Researcher: What is the target, and where does the binder sit?

Modeller: It is a TraR/DksA family transcriptional regulator from Rhodothalassium salexigens, possibly just one domain. The binder, a nanobody, covers a site made of helices and loops. The structures are computer predictions, and every outcome comes from scoring their interfaces, with nothing measured.

Researcher: I number each chain sequentially, without an antibody scheme.

Target: MSRKLDLARFEELLMRMKSEIEADHTASAESRETVELDQSRVGRLSRMDALAAQAMSSAVAERRRTALRRIEAALARIDEGEFGYCLHCGDPIDVRRLDLDPATPLCVTCSRDHDGSSR

Starting nanobody: QVQLQESGGGLVQAGGSLRLSCAASGNISSLNIMGWYRQAPGKEREFVAGIANNGRTNYADSVKGRFTISRDNAKNTVYLQMNSLKPEDTAVYYCAVKILDLGGDLVETTYWGQGTQVTVSS

A model of the two together, with the target as the first chain:
Amino acid sequence: MSRKLDLARFEELLMRMKSEIEADHTASAESRETVELDQSRVGRLSRMDALAAQAMSSAVAERRRTALRRIEAALARIDEGEFGYCLHCGDPIDVRRLDLDPATPLCVTCSRDHDGSSR
Amino acid sequence: QVQLQESGGGLVQAGGSLRLSCAASGNISSLNIMGWYRQAPGKEREFVAGIANNGRTNYADSVKGRFTISRDNAKNTVYLQMNSLKPEDTAVYYCAVKILDLGGDLVETTYWGQGTQVTVSS
């Protein structure tokens, strides 16, 4: 028997997640600071503080891009008939896992094996 | 990176057949989906057919029963047999490989071929 998921519900959920990430990015545009390294003013410690702040800002931006890419990939899987199947083993992903993370590409078992092999 | 080489496009009369192929090379993960998309002039790129590592296939409704996708995992090659072709099948056909990198953020990355023209005359 074919697996039946409410794809419209998951598509709506994924679109809402995408919008929330985009709204957060827009709202924090005012807090964006240009870090200019003036060699005549920058001491060793001040330069290290500025580089650390820029690295943290870059990490936040990268996590946002990664989240968006995961969401967009999941939306594409809906269009392609692949949503809800584990990309590693091909088995259906439990709907409760999809409810918590609709962008997940892996079932619980394969996700656990991935985390264990990463050790 | 992944490089894709498509072949098999061309001009064919309505009712005819064509077979497209696409060989993938480079850093191919075992966690991939291979497929075909197409783009007609003035239209957005649309999904045609896909095939997962385990052989599960999916087709757009417009091609079901006429197109058959298959893959040779040893050669990392995907094929699209197109039968009973219609003028509305005219498009540039793109090979795509979607790869999940287990060593990274579990983000699916899509690699695209350059496209091959399929023209179906009435």
């Amino acid at each position: 028997m074919s697996r039946k998921l409410d794809l419209a519900r998951f598509e709506e959920l994924l679109m809402r997640m995408k919008s929330e990430i985009e709204a957060d990015h827009t709202a924090s545009a005012e807090s964006r600071e240009t870090v200019e390294l003036d060699q005549s003013r920058v001491g060793r410690l001040s330069r290290m503080d500025a580089l650390a702040a820029q690295a943290m800002s870059s990490a936040v931006a990268e996590r946002r891009r990664t989240a968006l890419r995961r969401i967009e990939a999941a939306l594409a899987r809906i269009d392609e008939g692949e949503f809800g199947y584990c990309l590693h083993c091909g088995d259906p992903i439990d709907v409760r896992r999809l409810d918590l993370d609709p962008a997940t590409p892996l079932c619980v078992t394969c996700s656990r094996d991935h985390d264990g092999s990463s050790r | 990176q992944v490089q894709l080489q498509e072949s098999g496009g061309g001009l064919v009369q309505a009712g005819g057949s064509l077979r497209l192929s696409c060989a993938a090379s480079g850093n191919i993960s075992s966690l991939n989906i291979m497929g075909w998309y197409r783009q007609a002039p003035g239209k957005e790129r649309e999904f045609v057919a896909g095939i997962a590592n385990n052989g599960r296939t999916n087709y757009a409704d417009s091609v079901k029963g006429r197109f058959t996708i298959s893959r040779d995992n040893a050669k990392n090659t995907v094929y699209l047999q197109m039968n009973s072709l219609k003028p509305e099948d005219t498009a540039v056909y793109y090979c795509a490989v979607k790869i999940l990198d287990l060593g990274g953020d579990l983000v699916e990355t899509t690699y695209w071929g350059q496209g091959t023209q399929v023209t179906v005359s009435s």

What does L100M do in CDR3? The leucine rests against the target's L87, P105 and L106.

Modeller: Predicted binding is essentially unchanged, so the starting design remains the current lead. Methionine reaches L87 and P105 but not the target's L106. This greasy patch seems to accept either hydrophobic side chain.

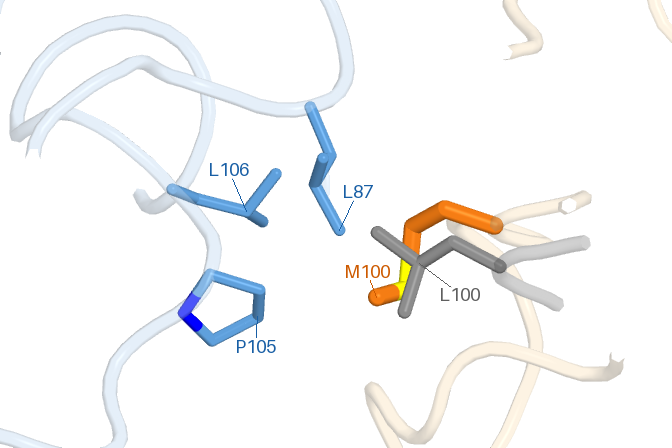
L100M beside the target's L87, P105 and L106, with the old side chain gray, the new one orange and target residues blue. In every panel, a dashed line is a polar contact in that particular model; the text follows the consensus of the predictions, so the two can differ.

Researcher: And L102R, also in CDR3? The leucine touches the target's H114, and its backbone hydrogen-bonds there.

Modeller: This variant ranks higher and becomes the current lead. Arginine still touches H114, but the backbone bond drops out, as does one from the binder's D105 to the target's T66. The contacts don't explain the gain.

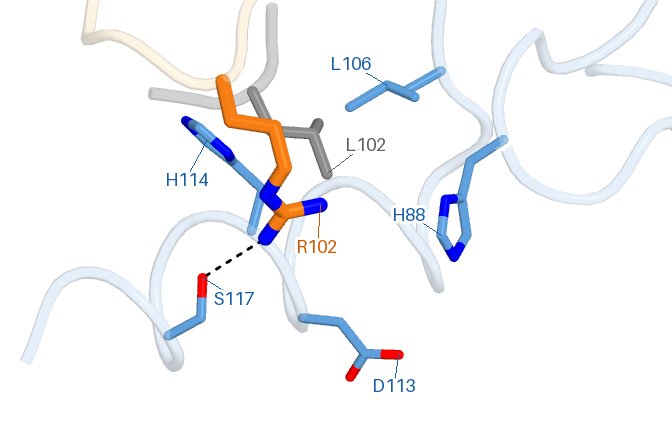
L102R with the target's H88, D113 and H114.

Researcher: What about I33R in CDR1, where isoleucine lies against the target's E82 and L87?

Modeller: Predicted binding is stronger, and the substitution is carried forward. Arginine keeps touching E82 and forms a salt bridge with the target's E80, while the binder's N32 takes up contact with L87. A positive charge probably suits this acidic loop better than a hydrocarbon does.

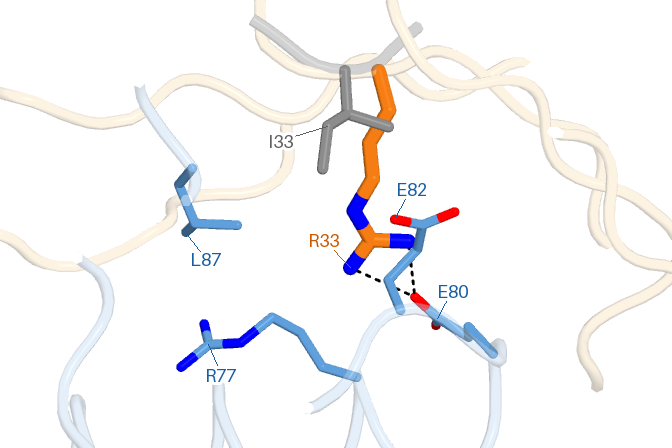
I33R with the target's E80, E82 and L87.

Researcher: In CDR3, E108 makes a salt bridge with the target's R77 and touches its L87. How does E108P fare?

Modeller: It ranks lower than the current lead. Proline keeps only the L87 contact, and the nanobody repositions. Its R33 trades the target's E80 for E82, and its R56 loses the bridge to E82. Removing the charged link to R77 may unsettle the neighbouring pairs, though proline also constrains the backbone.

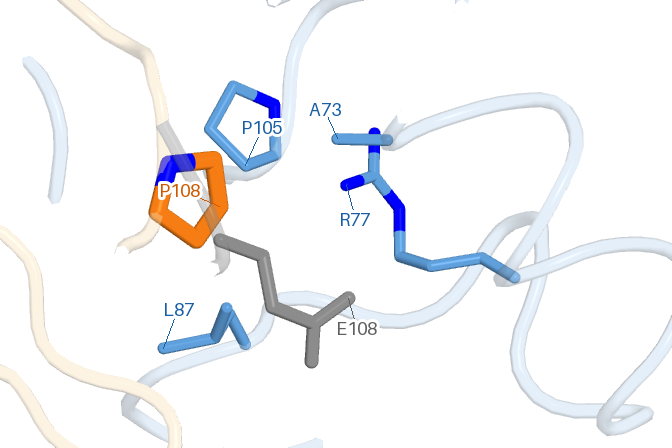
E108P with the target's R77 and L87.

Researcher: Take R33T, R102G and T109I together. In the current lead, R33 bridges to the target's E80, R102 touches its H88 and has a backbone bond to H114, and T109 grazes its R69.

Modeller: Predicted binding is reduced. The nanobody sits differently, with threonine hydrogen-bonded to the backbone of the target's L87, and neither glycine nor isoleucine holding a consistent contact. Losing the E80 bridge is a plausible cause, but the three substitutions can't be separated.

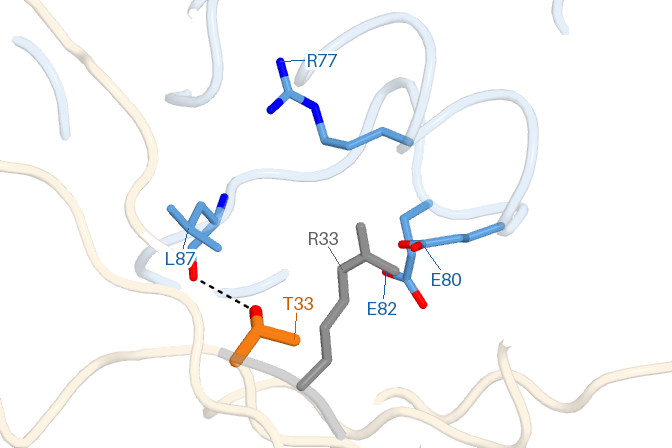
R33T with the target's E80, E82 and L87.

Researcher: What happens with E108D, which shortens the acid that meets the target's R77 and L87?

Modeller: It is far inferior by the score. Aspartate keeps the R77 bridge and the L87 contact, but the nanobody moves, breaking the bridges from its R33 to the target's E80 and from its R56 to E82. Reach seems to matter as well as charge: a shorter side chain may hold R77 only by pulling the binder out of register.

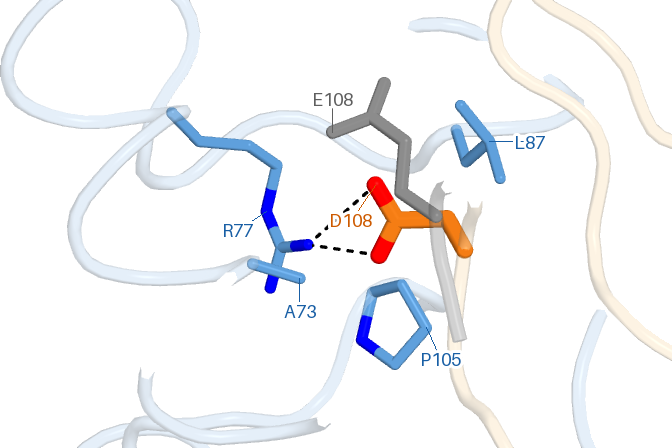
E108D with the target's R77 and L87.

Researcher: In CDR2, R56 pairs with the target's E82 and lies against its Y85. What does R56N give?

Modeller: Much weaker predicted binding. The nanobody settles elsewhere, with asparagine hydrogen-bonded to the backbone of the target's C89, and the binder's R33 switches from E80 to E82. Arginine probably anchors this side by supplying both a charge for the glutamate and a long surface for the tyrosine ring.

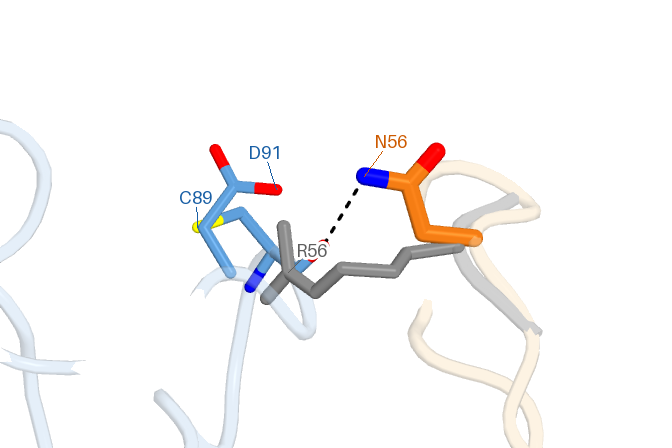
R56N near the target's C89 and D91, with the old binder laid onto the new pose.

Researcher: And N58K nearby? The asparagine touches the target's E80 and G81, and hydrogen-bonds to E82 and the E80 backbone.

Modeller: That substitution is predicted to be damaging. Lysine bonds to the G81 backbone and touches Y85, but gives up both original hydrogen bonds and gains no salt bridge. Even beside an acidic loop, a short amide that fits can apparently do more than an added positive charge.

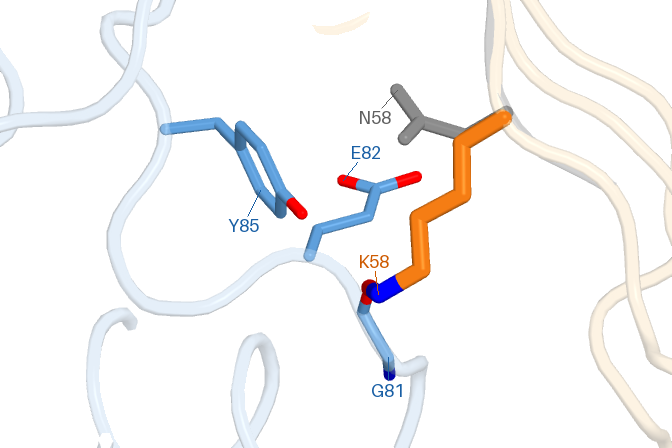
N58K with the target's G81, E82 and Y85, the old binder laid onto the new pose.

Researcher: How about R33N, R102S and D105Y? R33 pairs with the target's E80, and R102 meets its H88 and H114. D105, in CDR3, hydrogen-bonds to the target's T66 but sits near its like-charged E62.

Modeller: The combination ranks lower. Asparagine only brushes E82 and L87, serine hardly reaches H114, and tyrosine rests on T66 without the hydrogen bond. The lost contacts may outweigh any relief from repulsion, though no single substitution can be blamed.

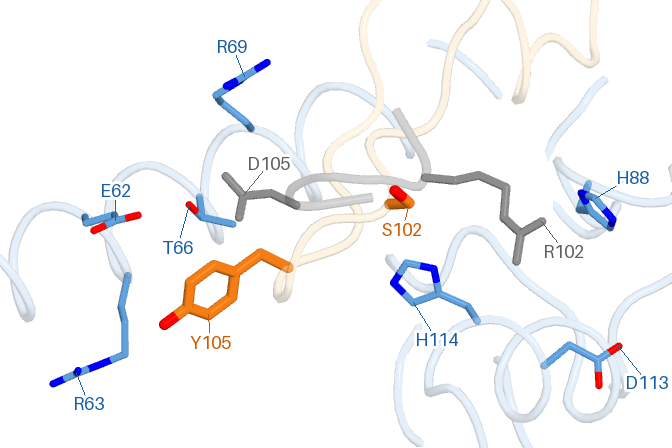
D105Y and R102S with the target's E62, T66, H88 and H114.

Researcher: What of N32H, R102K and D105N? N32, in CDR1, touches the target's L87, and the other two have the contacts just described.

Modeller: Predicted binding is improved, making this the current lead. Histidine keeps the L87 contact, and lysine hydrogen-bonds to H88 while retaining the backbone bond to H114. Asparagine stays against T66 without putting a negative charge near E62. That relief could help, but this variant can't apportion the credit.

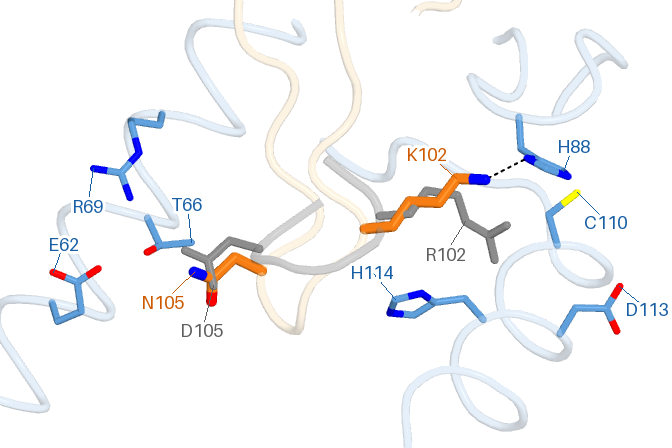
D105N and R102K with the target's E62, T66, H88 and H114.

Researcher: Consider N54S, R56E and V107Y. In CDR2, N54 skims the target's G90 and R56 holds its E82 and Y85. V107, in CDR3, leans on the target's R69 and R70.

Modeller: The variant ranks far lower, and the prediction finds no reliable placement for it, so there are no new contacts to interpret. Glutamate at 56 would face the target's E82 with a like charge. That fits the cost of R56N, but the other substitutions may contribute.

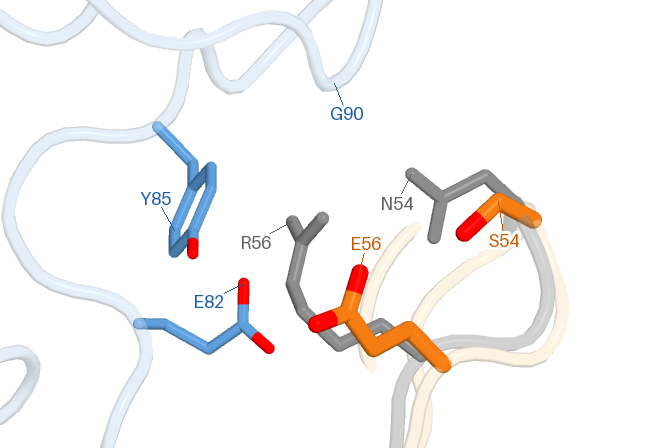
R56E and N54S with the target's E82, Y85 and G90, the variant laid onto the earlier design's pose.

Researcher: What does L100R do, replacing the leucine on the target's L87, P105 and L106?

Modeller: Predicted binding is sharply reduced. Arginine keeps L87 but leaves P105 and L106, hydrogen-bonding to the target's H88, while the binder's K102 loses its own bond there. Since methionine is tolerated, the likely problem is putting a charge where the target needs hydrophobic cover.

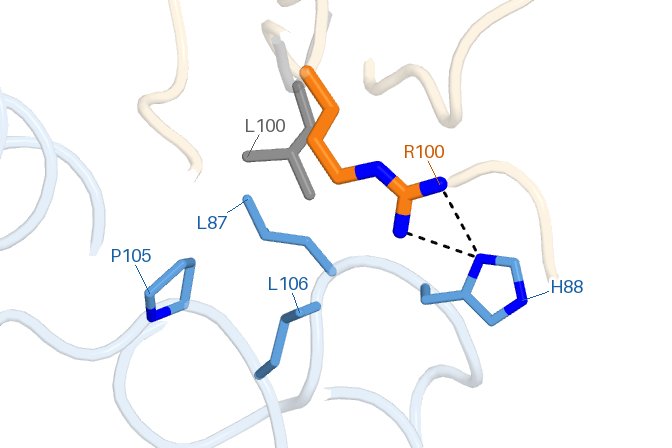
L100R with the target's L87, H88, P105 and L106.

Researcher: K102L restores the starting residue. The lysine hydrogen-bonds to the target's H88 and, through its backbone, to H114. What follows?

Modeller: It ranks about level, and the current lead keeps its lysine. The backbone bond survives, the H88 bond goes, and the binder's N105 gains one to the target's T66. Lysine therefore seems dispensable here, which points toward N32H, D105N or both for the earlier gain. With L102R favorable in the starting design, the effect of this position may depend on its surroundings.

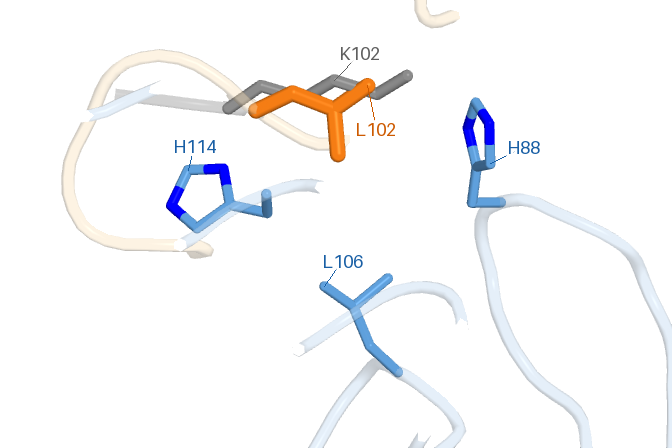
K102L with the target's H88, L106 and H114.

Researcher: And L106E in the binder's CDR3? That leucine touches the target's own L106 and H114.

Modeller: It is inferior by the score. Glutamate lies against the target's P105 and L106 and hydrogen-bonds to its S111, but loses H114, as does the backbone of the binder's K102. One new hydrogen bond probably can't repay the cost of placing a carboxylate against nonpolar residues.

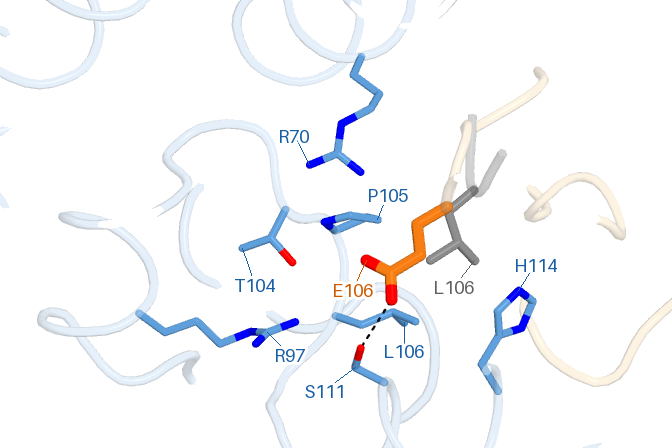
L106E with the target's P105, L106, S111 and H114.

Researcher: How does R33H compare, given that the arginine bridges to the target's E80 and touches its E82?

Modeller: Predicted binding is weaker. Histidine hydrogen-bonds to E82 and touches L87, but the E80 bridge is gone, and the binder's N58 loses contacts with both glutamates. New CDR2 bonds to the backbone of the target's H88 and C89 evidently don't compensate. Shorter and mostly neutral, histidine seems a poor stand-in for arginine's reach and charge.

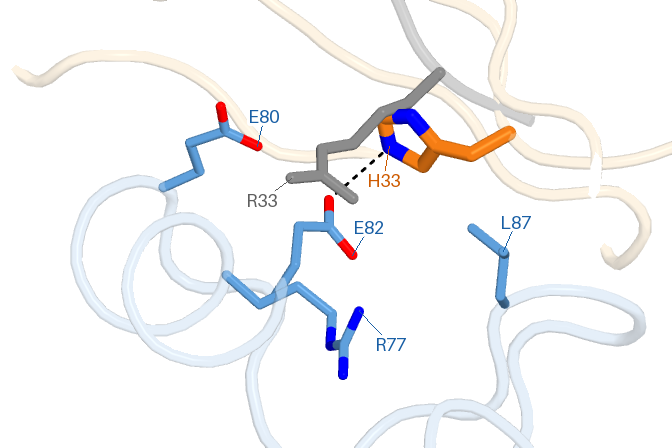
R33H with the target's E80, E82 and L87.

Researcher: Which design is best overall?

Modeller: The one carrying N32H, I33R, L102K and D105N relative to the start. It ranks far higher than the starting nanobody, and its interface is predicted with confidence.

Its sequence is: QVQLQESGGGLVQAGGSLRLSCAASGNISSLHRMGWYRQAPGKEREFVAGIANNGRTNYADSVKGRFTISRDNAKNTVYLQMNSLKPEDTAVYYCAVKILDKGGNLVETTYWGQGTQVTVSS

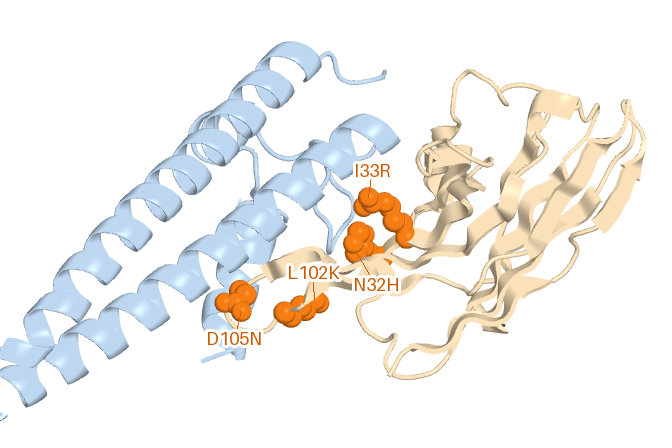
The final complex, with the target pale blue, the binder pale orange and side chains that differ from the start as orange spheres.

Researcher: So what does this target want from a binder?

Modeller: The predictions favor arginines at binder positions 33 and 56, paired with the target's E80 and E82, and a compact asparagine at 58 bonded to the same loop. The binder's Y37, F47 and K98 also meet E80, though they are untested. At 108, the predictions prefer glutamate, long enough to reach the target's R77 without displacing those pairs.

Binder positions 100 and 106 do best with hydrophobic side chains over the target's L87, P105 and L106. Position 102 accepts lysine or leucine, both with a backbone bond to the target's H114. Histidine at 32 and neutral asparagine at 105 belong to the best design, but their separate value is unresolved.

The predictions argue against charges on the hydrophobic patch, shortening the salt-bridging side chains, and lysine in place of the binder's N58.